The target was a glyoxalase-like domain-containing protein from Rhodobacterales, possibly a single domain of it.

Target sequence: MRLDHIAVCCADLAEGVAATEAALGVALGPGGRHARFGTHNRLLGLGDIYLEVIAPEPGAEVAGPRWFGLDHAGAPRLGNWICAVPDLDAALAVAPPGLGRAVPLERGELHWRIAVPEDGGLPDGGAFPTLLEWGAGVTPPAARLPDSGCRLARLEVSHPEAERIAAALPLEDGRIAFRTGPVGLAALIDTPGGQRRLA

Starting minibinder, 74 residues: DRFDFAAFFDALRDRDFDRIRDLLQEFERNYSGDDDAFNLLRWILNAYHQRAGGRDRDRFERALSLLDSFRDRR

The site centred on a small-residue, nonpolar helical patch of the target (A90, A91, A93, V94), bordered by loop residues such as P86 and P170 and by charged side chains. The binder faced it mainly with helices 1 and 3. All structures and outcomes described here were computed, and none was confirmed by experiment.

## Variant 1: R2Y

Changing the binder's loop residue R2 to tyrosine weakened predicted binding. The arginine had formed salt bridges with target D87 and E133 and a hydrogen bond to the P86 backbone. The variant could not be placed reliably, plausibly because a neutral ring cannot supply the charge this acidic edge favors.

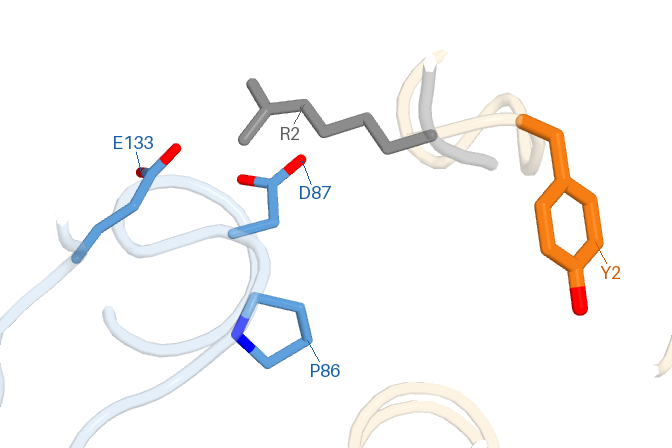
R2Y near target P86, D87 and E133, with the old side chain in gray, the new one in orange and target residues in blue. In every panel, a dashed line is a polar contact in that particular model; the discussion ignores those that don't recur across predictions.

## Variant 2: W43L and A47M

With W43L and A47M together in helix 3, the modelled interaction got weaker. W43 had spanned target M1, A91, V94, A95 and P170 and hydrogen-bonded to the A168 backbone, while A47 lay against V94. No dependable binding position emerged. Leucine lacks tryptophan's breadth and hydrogen-bond donor, and methionine might crowd V94, but the two effects could not be separated.

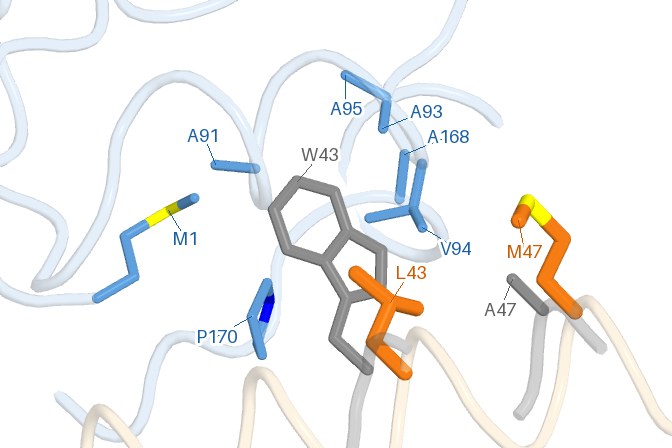
W43L and A47M with target M1, A91, V94, A95, A168 and P170.

## Variant 3: F9W

F9W, in helix 1, made predicted binding much weaker. The phenylalanine had rested on target A90, A93 and V94. With tryptophan the binder's placement became uncertain, suggesting too little room for a larger ring against the target helix.

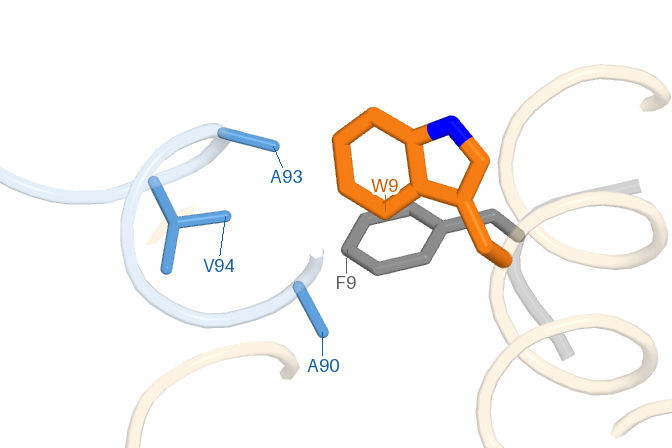
F9W beside target A90, A93 and V94.

## Variant 4: A37V and N46K

Combining A37V and N46K in helix 3 greatly strengthened the modelled interaction, and this variant became the current lead. Alanine had only grazed target P86, whereas valine sat against its ring. Position 46 made no consistent target contact before or after, and binder R2 lost its hydrogen bond to the P86 backbone. Better nonpolar coverage of the proline is a plausible explanation, although neither change was tested alone.

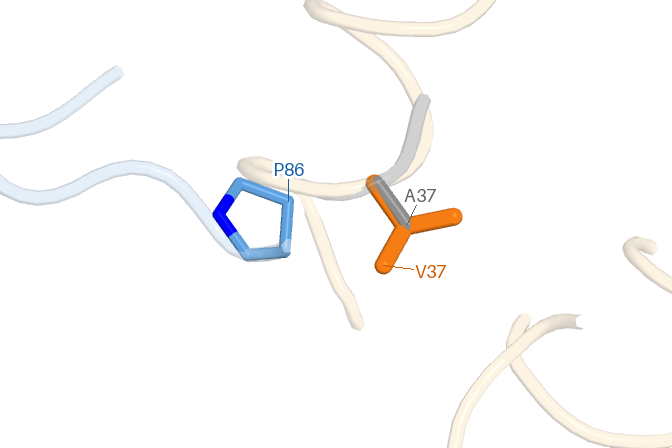
A37V next to target P86.

## Variant 5: N39L

Predicted binding was stronger with N39L in helix 3, and the change was carried forward. Asparagine had made only marginal contact with target M1 and P170. Leucine instead lay against target E172, which also gained a salt bridge with R71 in binder helix 4. The leucine may have covered the glutamate's nonpolar stem while leaving its charged tip free to pair.

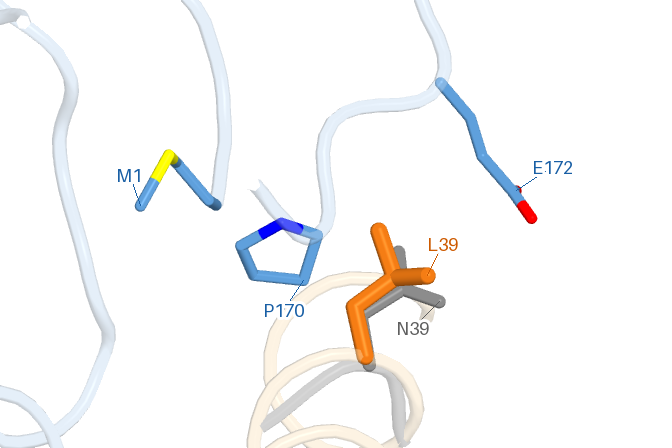
N39L with target M1, P170 and E172.

## Variant 6: I44W

I44W, in helix 3, left the modelled interaction far weaker than in the current lead. Isoleucine had made nonpolar contact with target V94, and the variant had no well-defined bound arrangement. The bulky indole probably could not fit where the helices met.

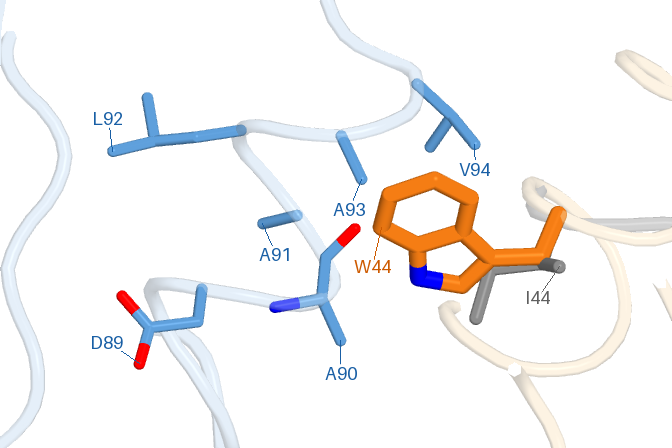
I44W, with the variant laid onto the earlier design's pose, near target A90, A91, A93 and V94.

## Variant 7: Y48L and R71K

Y48L in helix 3 and R71K in helix 4 together weakened predicted binding sharply. Y48 had brushed target V94 and R71 had paired with target E172, but neither replacement kept a stable contact. Binder F9 also lost V94, although L39 gained target P170. Lysine preserves the charge but has less reach than arginine, so it may have fallen short of E172. The lost ring could equally have mattered.

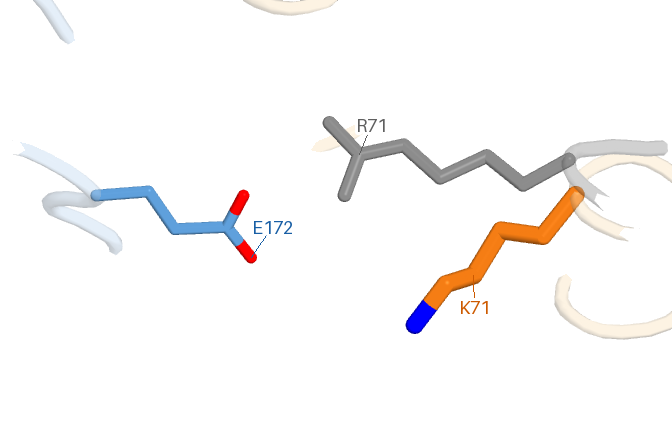
R71K beside target E172.

## Variant 8: L40I

The modelled interaction became much weaker with L40I in helix 3. In the current lead, leucine contacted target P86, D87, A90 and A91. Isoleucine kept P86 and picked up V85 but lost the rest, while binder L39 gained target P170. Because the two residues are isomers, shape was the likely cause: branching nearer the backbone seemed to keep isoleucine from reaching the target helix.

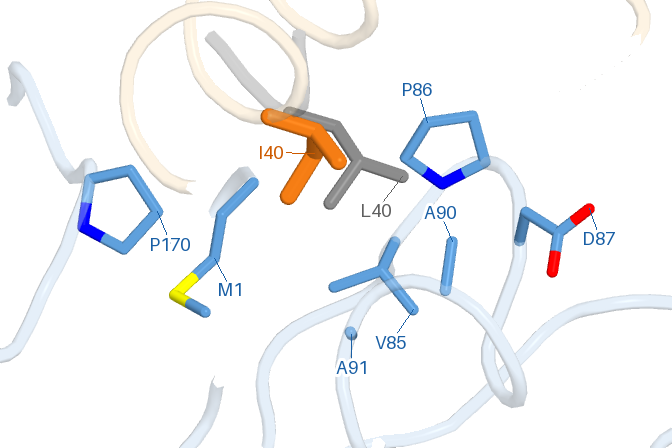
L40I among target V85, P86, D87, A90 and A91.

## Variant 9: I44F

Predicted binding was far weaker after I44F. As with tryptophan, replacing the isoleucine that touched target V94 left the binder without a reliable placement. Both results suggested a space suited to a compact aliphatic side chain and too tight for an aromatic ring.

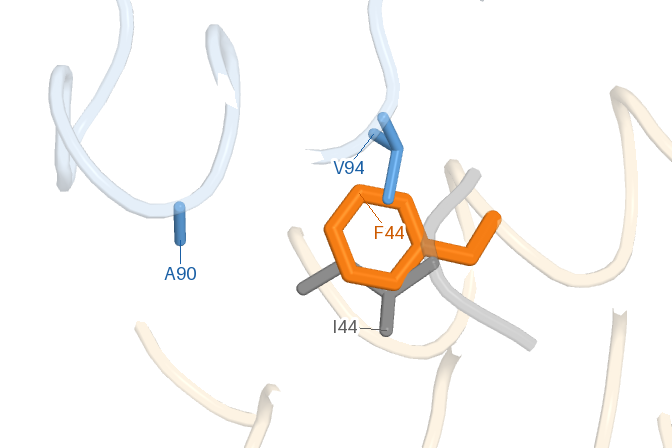
I44F near target A90 and V94.

## Variant 10: D36S

D36S, in helix 3, left predicted binding about the same, and the current lead was retained. Aspartate had contacted target P86 and formed a salt bridge with the target's R2. Serine kept only P86, while binder L39 gained target P170. The salt bridge thus appeared dispensable, perhaps because solvent exposure limited its value.

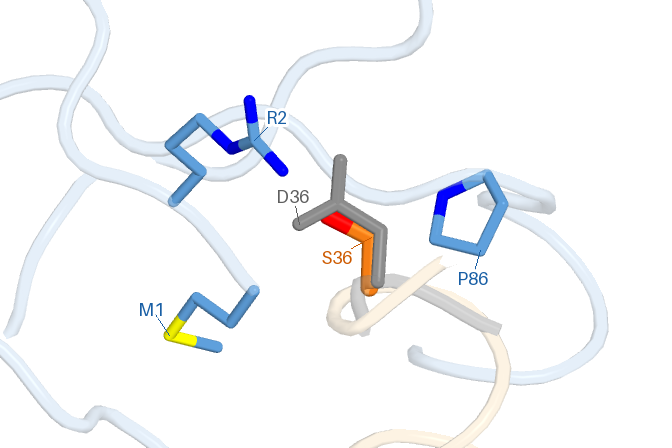
D36S with target M1, R2 and P86.

## Variant 11: F9M

With F9M the modelled interaction got stronger, and this variant became the current lead. Phenylalanine had touched target A90, A93 and V94, whereas methionine touched only A90. Elsewhere, binder Y48 settled against V94 and L40 lost A90. The direct contacts did not explain the gain. Given the earlier tryptophan result, a slimmer, flexible side chain may have let the helices seat better.

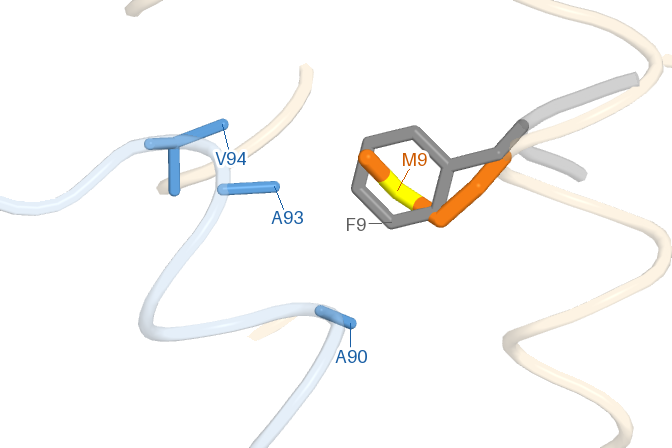
F9M beside target A90, A93 and V94.

## Variant 12: D36K and L39Y

Pairing D36K with L39Y made the modelled interaction much weaker. Lysine still touched target P86 but put a positive charge beside target R2, where aspartate had formed a salt bridge. Tyrosine kept leucine's contact with target E172 and added a hydrogen bond to it, while binder R42 lost the salt bridge it had been making with that glutamate. Charge repulsion, competition for E172 or both could have been responsible.

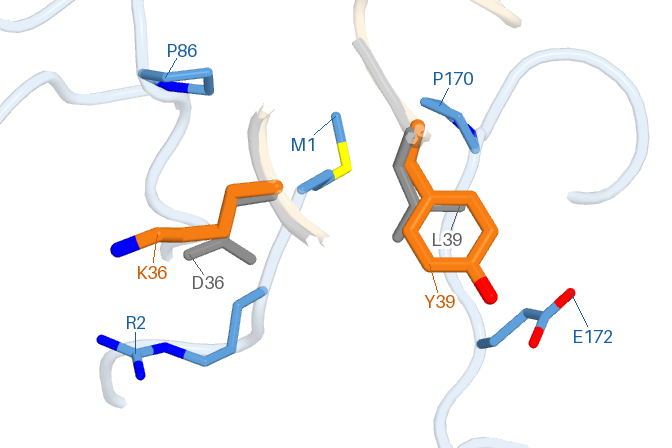
D36K and L39Y with target R2, P86, P170 and E172.

## Variant 13: L40Y

L40Y greatly weakened predicted binding. Tyrosine retained leucine's contacts with target P86, D87 and A91, added V85 and A90, and hydrogen-bonded to the D87 and A91 backbones. Binder R51 also gained a hydrogen bond to the target A93 backbone. However, binder F5 lost A90, D36 lost P86, and R42 lost its salt bridge with E172. The larger ring may have made its own contacts at the expense of the surrounding fit.

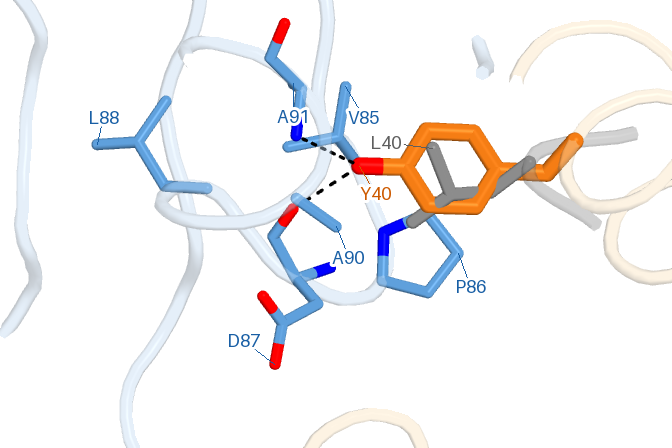
L40Y among target V85, P86, D87, A90 and A91.

## Variant 14: D36N

The modelled interaction was essentially unchanged by D36N, which was not adopted. Asparagine gave up the salt bridge with target R2, hydrogen-bonded to the backbones of target M1, R2 and A84, and lay against M1 and P86. As with serine, the negative charge appeared unnecessary, and the added hydrogen bonds brought no net gain.

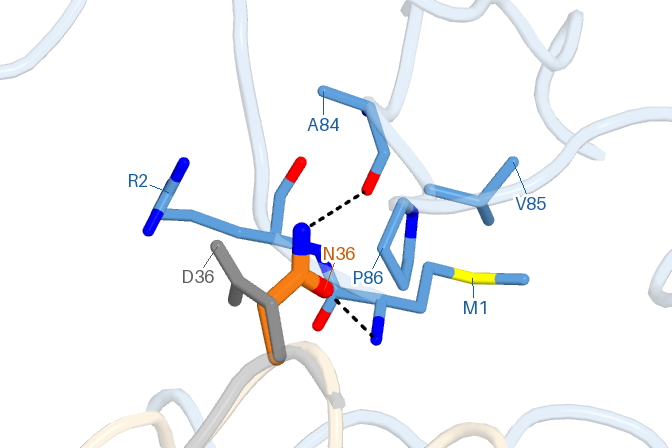
D36N with target M1, R2, A84 and P86.

## Variant 15: D36T and R51Q

D36T and R51Q, both in helix 3, made no appreciable difference to predicted binding and were not kept. Threonine still contacted target R2 and P86, without the salt bridge. R51 had only skimmed target V94, glutamine made no lasting contact, and binder Y48 lost V94. The result was consistent with position 36 tolerating small polar residues.

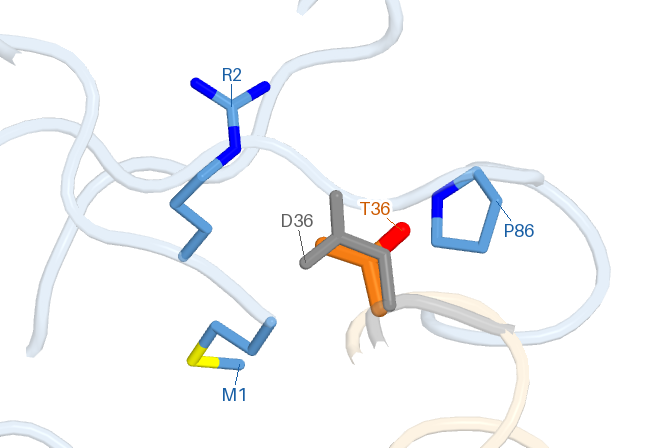
D36T near target M1, R2 and P86.

## Overall result

The best design was variant 11, carrying F9M, A37V, N39L and N46K. Its predicted binding was much stronger than that of the starting design, and its interface was modelled with confidence.

Final sequence: DRFDFAAFMDALRDRDFDRIRDLLQEFERNYSGDDDVFLLLRWILKAYHQRAGGRDRDRFERALSLLDSFRDRR

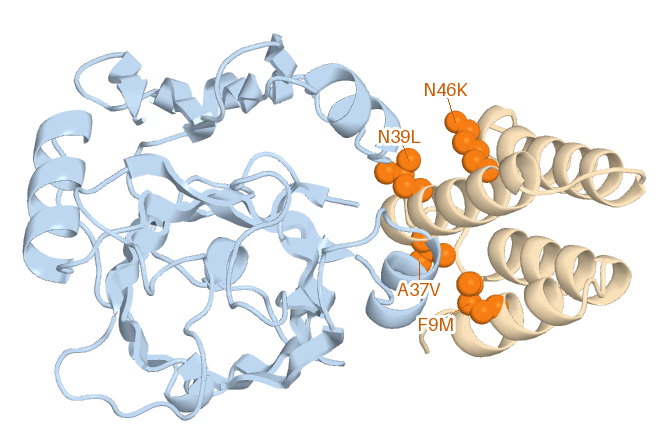
The whole final complex, with the target in pale blue, the binder in pale orange and side chains that differ from the start as orange spheres.

## What the target favored

The predictions favored a closely fitted nonpolar core on binder helix 3. W43 spanned the surface from target A91 to P170, L40 and V37 covered target P86, and I44, A47 and Y48 gathered around target V94. From helix 1, F5 and a flexible M9 met target A90. The support for V37, W43 and Y48 came from paired changes and was less certain.

At the edges, the predictions favored arginine facing acidic residues: binder R2 with target E133, and R42 and R71 with target E172, alongside L39. Position 36 accepted aspartate or a small neutral polar residue.

The changes to avoid were aromatic rings at binder positions 40 and 44, isoleucine at 40, tryptophan at 9, tyrosine at 2 and possibly a positive charge at 36. Side-chain shape appeared to matter more to predicted binding than simply adding contacts.